# Side-chain changes in a minibinder against a bacterial DUF4174 domain-containing protein

The starting design is a helical minibinder of 81 residues that rests its second and fourth helices and its C-terminal tail against a bacterial DUF4174 domain-containing protein. Nothing here has been assayed: all structures and effects on binding are model predictions.

Target sequence: MSHRLATALLFTLTNLVITMPLQATPLKDHLWKNRVIITFSASVKEPKRLALQKQMGEKACAFTDRNLVHIDLLQGSEDFNEMSQQFAVSSSGFQLLLLGKDGGVKLRSSTASLEDIFSLIDTMPMRRREMRDDQC

Starting binder sequence: SETIEEVQARAQREAFEEYEGGEEVDEEEAKKVVAAFEDLAEGLPPSDAAKARSFYKGLRASPKPRALRLLTLQKFLRLYV

Binder residues Lys32, Val33, Ala36, Gln74, Leu77 and Val81 gather around Trp32, in a target loop. At a nearby target helix, binder Leu40 and Tyr80 lie against Pro125, while binder Asp39 forms a salt bridge with Arg129, and binder Glu42 with Arg129 and Arg132. Each variant is built on and compared with the parent, meaning the best design so far.

## 1. L40G

Once L40G is introduced, the binder is predicted to bind far more weakly. Leu40, on binder helix 2, touches target Pro125 in the parent, but the variant cannot be placed reliably. Glycine removes the nonpolar side chain and may also loosen the helix.

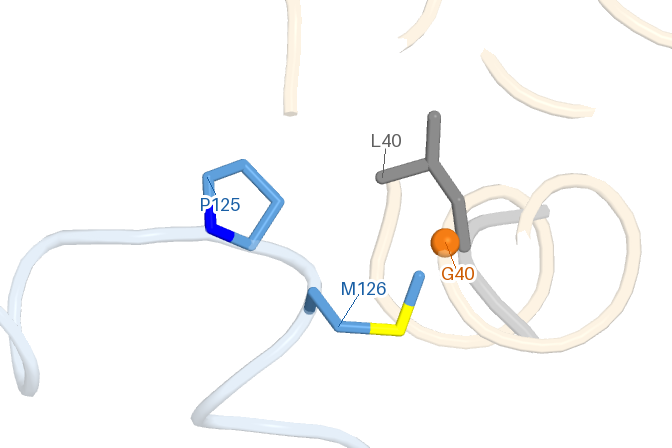
L40G laid onto the parent's pose near target Pro125 and Met126, with the old side chain in gray, the new residue in orange and target residues in blue. The close-ups each come from a single predicted structure, whose polar contacts are dashed; the text goes by what most predictions agree on, which may be fewer bonds.

## 2. G43Q

With G43Q, predicted target binding is diminished. Gly43, on binder helix 2, only grazes target Arg129, and with glutamine the binder's placement becomes uncertain. There may be too little room here for a long polar side chain.

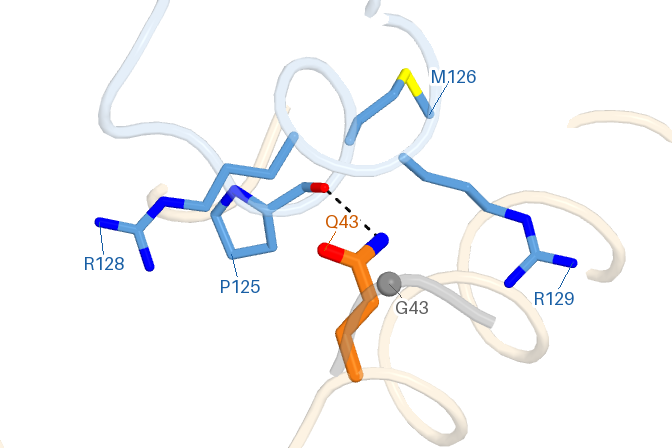
G43Q with target Pro125, Met126, Arg128 and Arg129.

## 3. L44I

The model says L44I greatly weakens the interface. Leu44 sits in a binder loop at the fringe of target Pro125, and the variant has no dependable pose. So light a contact hardly explains the loss, though isoleucine's branch near the backbone could disturb the loop.

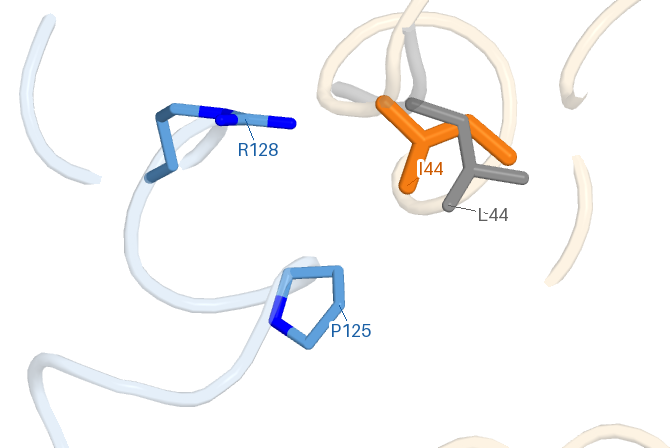
L44I overlaid on the parent's pose, beside target Pro125 and Arg128.

## 4. A36K

Once A36K is made, the design is expected to be a much weaker binder. Ala36, on binder helix 2, lies against target Trp32, whereas the lysine variant finds no clear seat. A long, charged side chain probably cannot fit where a methyl group meets the ring.

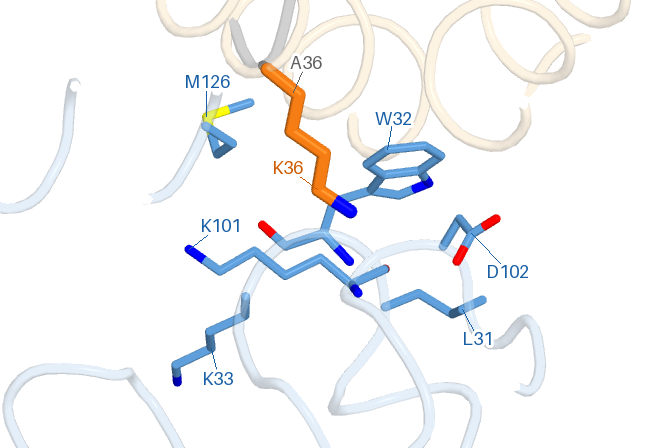
A36K on the parent's pose, with target Leu31, Trp32, Lys33, Lys101, Asp102 and Met126.

## 5. L40A+Y80V

For L40A+Y80V, computed binding is sharply diminished. Both original residues touch target Pro125, and Tyr80, in the binder's tail, also forms a backbone-to-backbone hydrogen bond with target Met126. No reliable complex emerges for the variant. Shrinking both side chains plausibly uncovers the proline, but their separate effects are unknown.

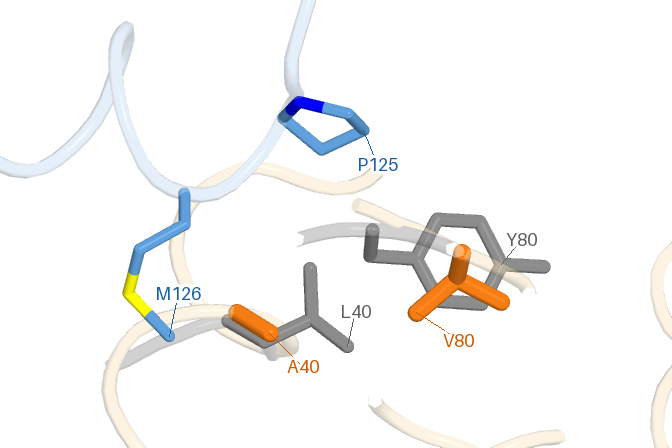
L40A+Y80V superimposed on the parent's pose, near target Pro125 and Met126.

## 6. Y80K

According to the model, Y80K weakens the interface severely. The binder loses the tyrosine that lies against target Pro125, and its position is no longer well defined. Aromatic rings stack well on proline, and a flexible, charged lysine is probably a poor substitute.

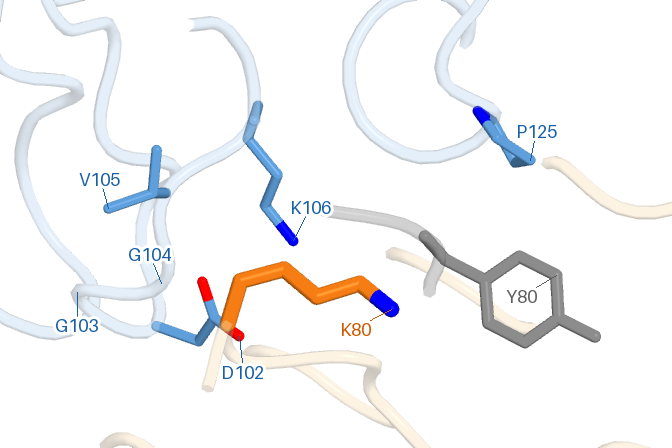
Y80K on the parent's pose, with target Asp102, Gly103, Gly104, Val105, Lys106 and Pro125.

## 7. Y80I

With Y80I in place, the binder becomes far weaker in the prediction. Again there is no trustworthy pose to inspect. Isoleucine is nonpolar, so greasiness alone seems insufficient at binder position 80, and the flat ring against target Pro125 may be what counts.

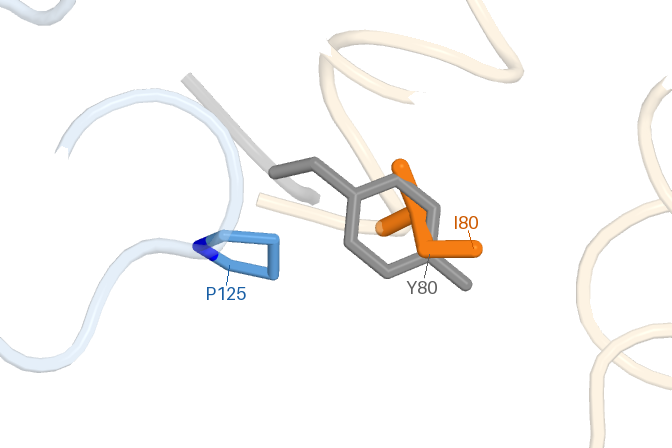
Y80I overlaid on the parent's pose, next to target Pro125.

## 8. A36K+L44F

Variant A36K+L44F shows greatly diminished binding in the model. It alters the binder residues beside target Trp32 and Pro125, respectively, and yields no convincing arrangement. Since A36K alone causes a large predicted loss, this says little about phenylalanine at position 44. The starting design remains the parent.

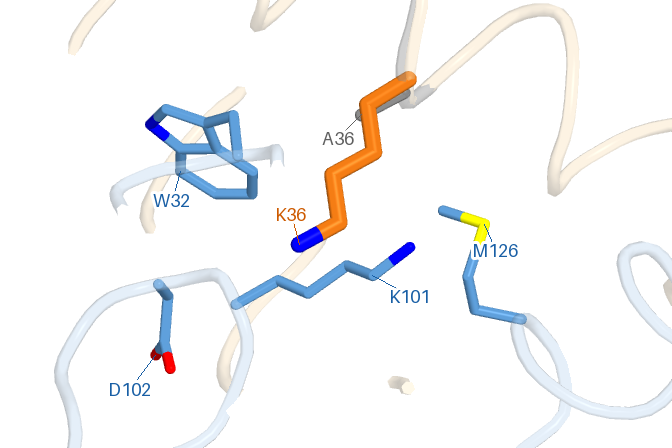
The A36K change of this variant on the parent's pose, with target Trp32, Lys101, Asp102 and Met126.

## 9. K32L

The model says K32L greatly strengthens the interface. On binder helix 2, Lys32 touches target Trp32, while leucine touches both Trp32 and Lys33. It likely gives the ring a better nonpolar partner and removes a positive charge near the target lysine. Elsewhere, binder Leu40 reaches target Met126, and binder Glu42 stops resting on target Arg129. This variant becomes the parent.

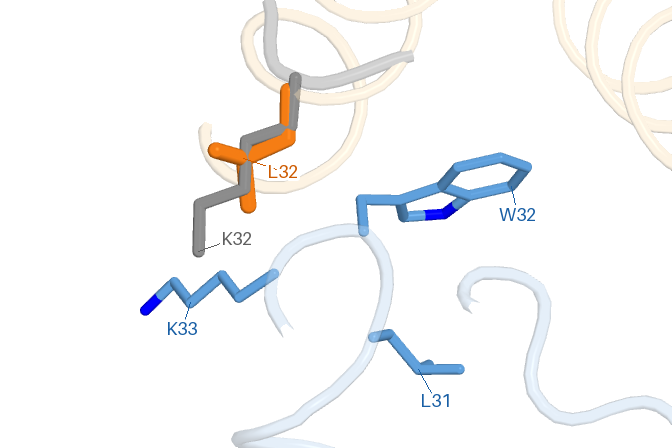
K32L with target Leu31, Trp32 and Lys33.

## 10. L79P

Once L79P is added, the design is predicted to bind much more tightly. Position 79 lies in the loop after binder helix 4, and neither residue keeps a steady hold on the target. However, binder Glu42 regains its packing against target Arg129, and binder Leu44 settles onto target Pro125. Proline restricts the backbone, so it may help indirectly by shaping the tail. The parent now carries K32L+L79P.

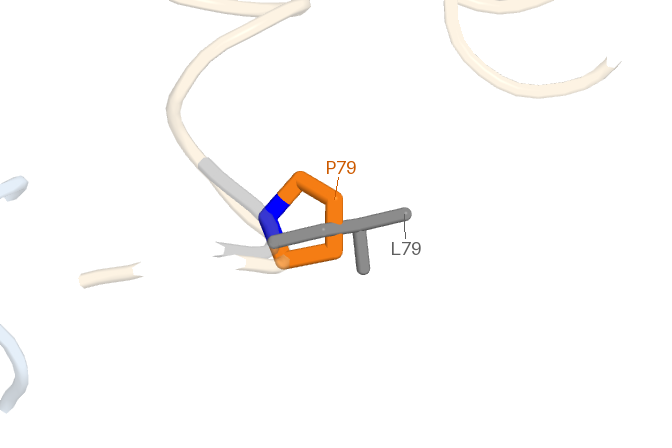
L79P, with no target residue near enough to be drawn.

## 11. E29M

With E29M, predicted binding is preserved at about the parent's level. Glu29, on binder helix 2, hydrogen-bonds to target Trp32. Methionine instead lies against target Lys28, Leu31 and Trp32, and binder Val81 picks up contact with that tryptophan. The added packing may simply offset the lost hydrogen bond, and the change is not kept.

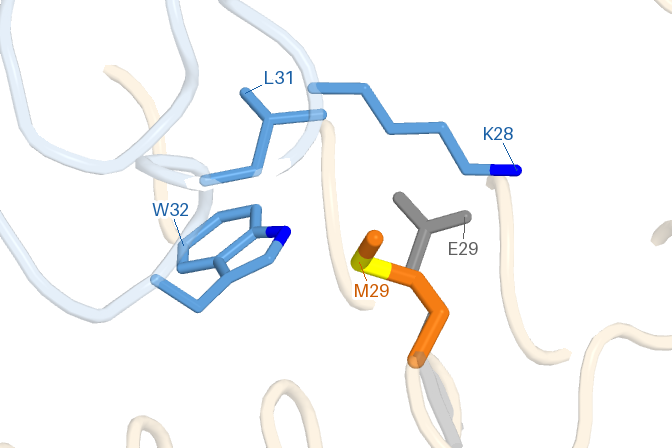
E29M with target Lys28, Leu31 and Trp32.

## 12. L32F

In the model, L32F weakens the interface. Phenylalanine touches target Trp32 and Lys33 as leucine does, but binder Ala36 loses its contact with the tryptophan. The larger, rigid ring may prop apart surfaces that leucine lets close. The parent keeps Leu32.

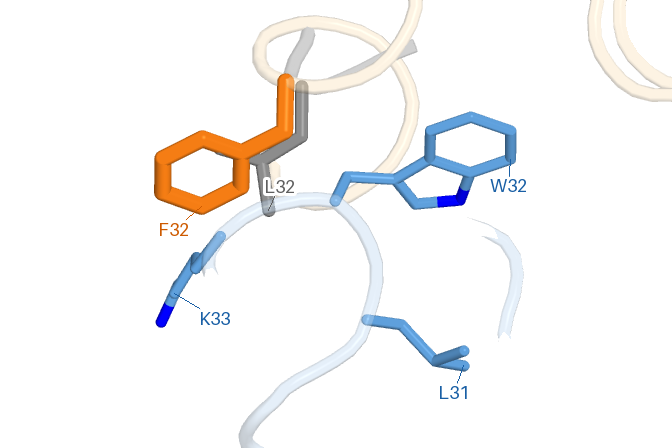
L32F beside target Leu31, Trp32 and Lys33.

## 13. L40V+Q74K

Once L40V+Q74K is introduced, the design is expected to be a tighter binder. Binder position 40 shifts its contact from target Pro125 to Met126, while Lys74, on binder helix 4, meets target Trp32 as glutamine does. Binder Val81 gains contact with target Trp32 but leaves Lys101. Binder Leu32 also parts from target Lys33, and binder Asp26 loses a salt bridge to target Lys28.

Valine may fit the methionine well, or lysine may lie favorably along the aromatic ring, but neither change is tested alone. Both join K32L+L79P in the new parent.

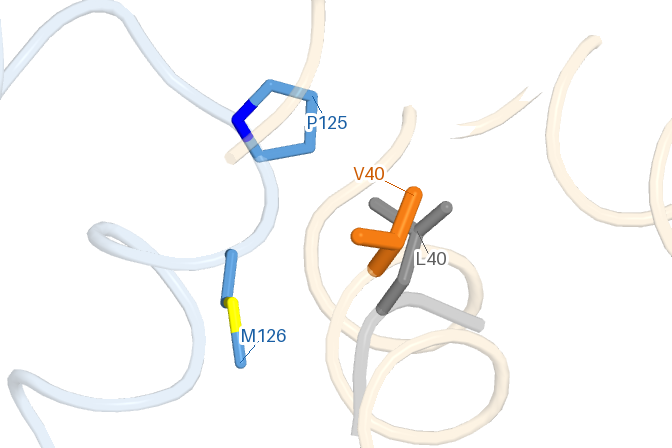
The L40V change of this variant, with target Pro125 and Met126.

## 14. R78D

For R78D, computed binding is essentially preserved. Position 78, on binder helix 4, keeps its backbone hydrogen bond with target Lys106. Aspartate adds a salt bridge to that lysine but also sits near the negative target Asp102, so attraction and repulsion may cancel. The parent is unchanged.

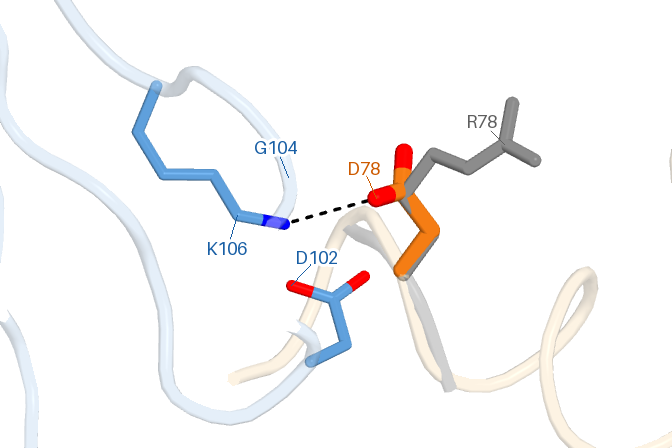
R78D with target Asp102, Gly104 and Lys106.

## 15. R78H+V81F

The model says R78H+V81F weakens the interface by a large margin. Binder His78 adds hydrogen bonds to target Asp102 and Lys106 and lies against both, along with Gly104. At the binder's C-terminus, Phe81 retains target Trp32 and Met126 but trades Asp102 for Lys101.

Meanwhile, target Arg129 loses its packing with binder Asp39 and Glu42 and its salt bridge to Glu42, gaining only a backbone hydrogen bond with Asp39. The new contacts may come at the cost of the fit along helix 2. Neither change can be blamed individually, and neither is kept.

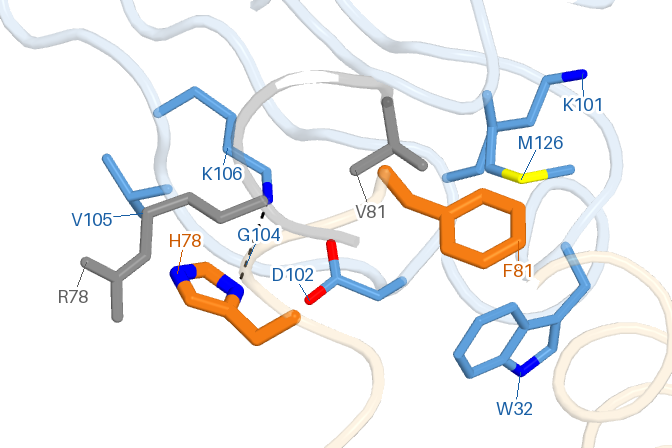
R78H+V81F with target Trp32, Lys101, Asp102, Gly104, Val105, Lys106 and Met126.

## 16. A36T

Once A36T is made, predicted binding is neither tighter nor weaker. Threonine keeps alanine's contact with target Trp32 and also reaches Met126. Binder Leu32 regains target Lys33, while binder Val81 loses Trp32. Position 36 apparently has room for a modest enlargement, unlike the lysine tried earlier. Alanine stays.

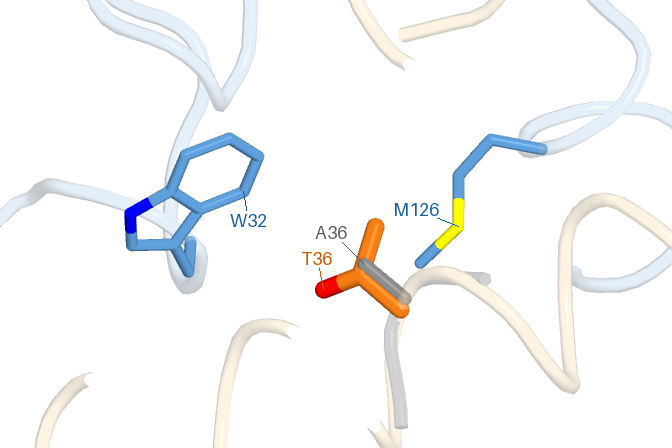
A36T with target Trp32 and Met126.

## 17. R78K

With R78K, modelled binding is preserved. Lysine, like arginine, makes just the backbone hydrogen bond with target Lys106. Together with R78D, this suggests that the choice of charged side chain matters little at binder position 78. The change is not carried forward.

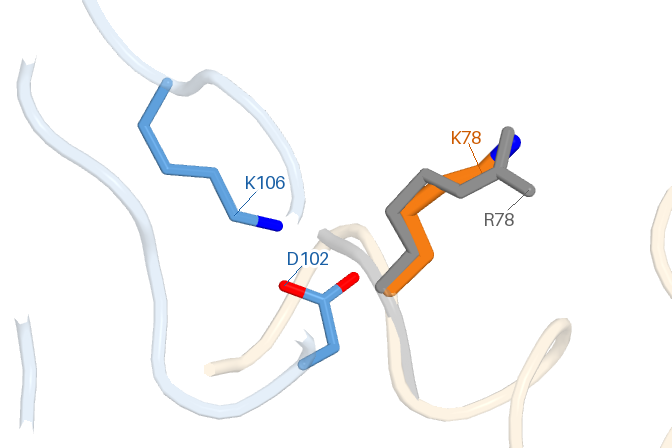
R78K with target Asp102 and Lys106.

## The resulting design

The best design overall is variant 13, which carries K32L+L40V+Q74K+L79P. It is predicted to bind far better than the start, and its interface is modelled with confidence.

Final binder sequence: SETIEEVQARAQREAFEEYEGGEEVDEEEAKLVVAAFEDVAEGLPPSDAAKARSFYKGLRASPKPRALRLLTLKKFLRPYV

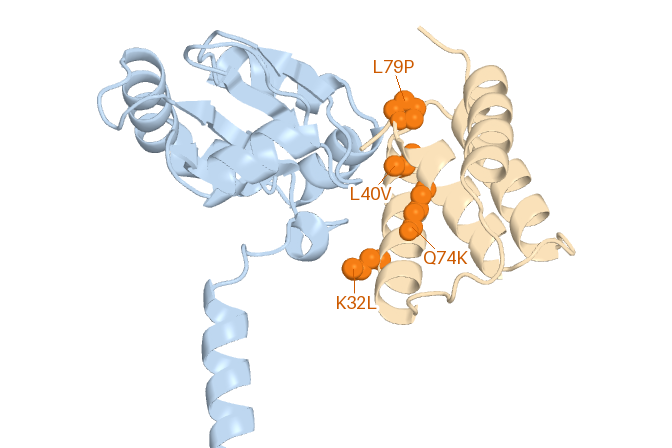
The whole final complex, with the target in pale blue, the binder in pale orange and side chains that differ from the start as orange spheres.

## What this target wants from a binder

The predictions favor a snug, largely nonpolar enclosure for target Trp32, built from binder positions 29, 32, 33, 36, 74, 77 and 81. Leucine is preferred at 32 over lysine or phenylalanine. Position 36 should stay small, with alanine or threonine rather than lysine, while 29 accepts glutamate or methionine. Val33 and Leu77 supply aliphatic surface, though no variant tests them.

Against target Pro125 and Met126, the predictions favor the binder's aromatic Tyr80, leucine at 44 and an aliphatic side chain at 40, where valine's advantage is seen only together with Lys74. Glycine fares better than glutamine at 43, and proline at 79 helps without steady target contact. The binder's acidic Asp39 and Glu42 face target Arg129, with Glu42 bridging to both Arg129 and Arg132, while binder position 78 tolerates either charge.

The modelled results argue against glycine at binder position 40, isoleucine at 44, lysine or isoleucine at 80, and the pairing of His78 with Phe81. Extra contacts alone do not ensure a predicted gain, especially when they displace those already made with the target's tryptophan or arginines.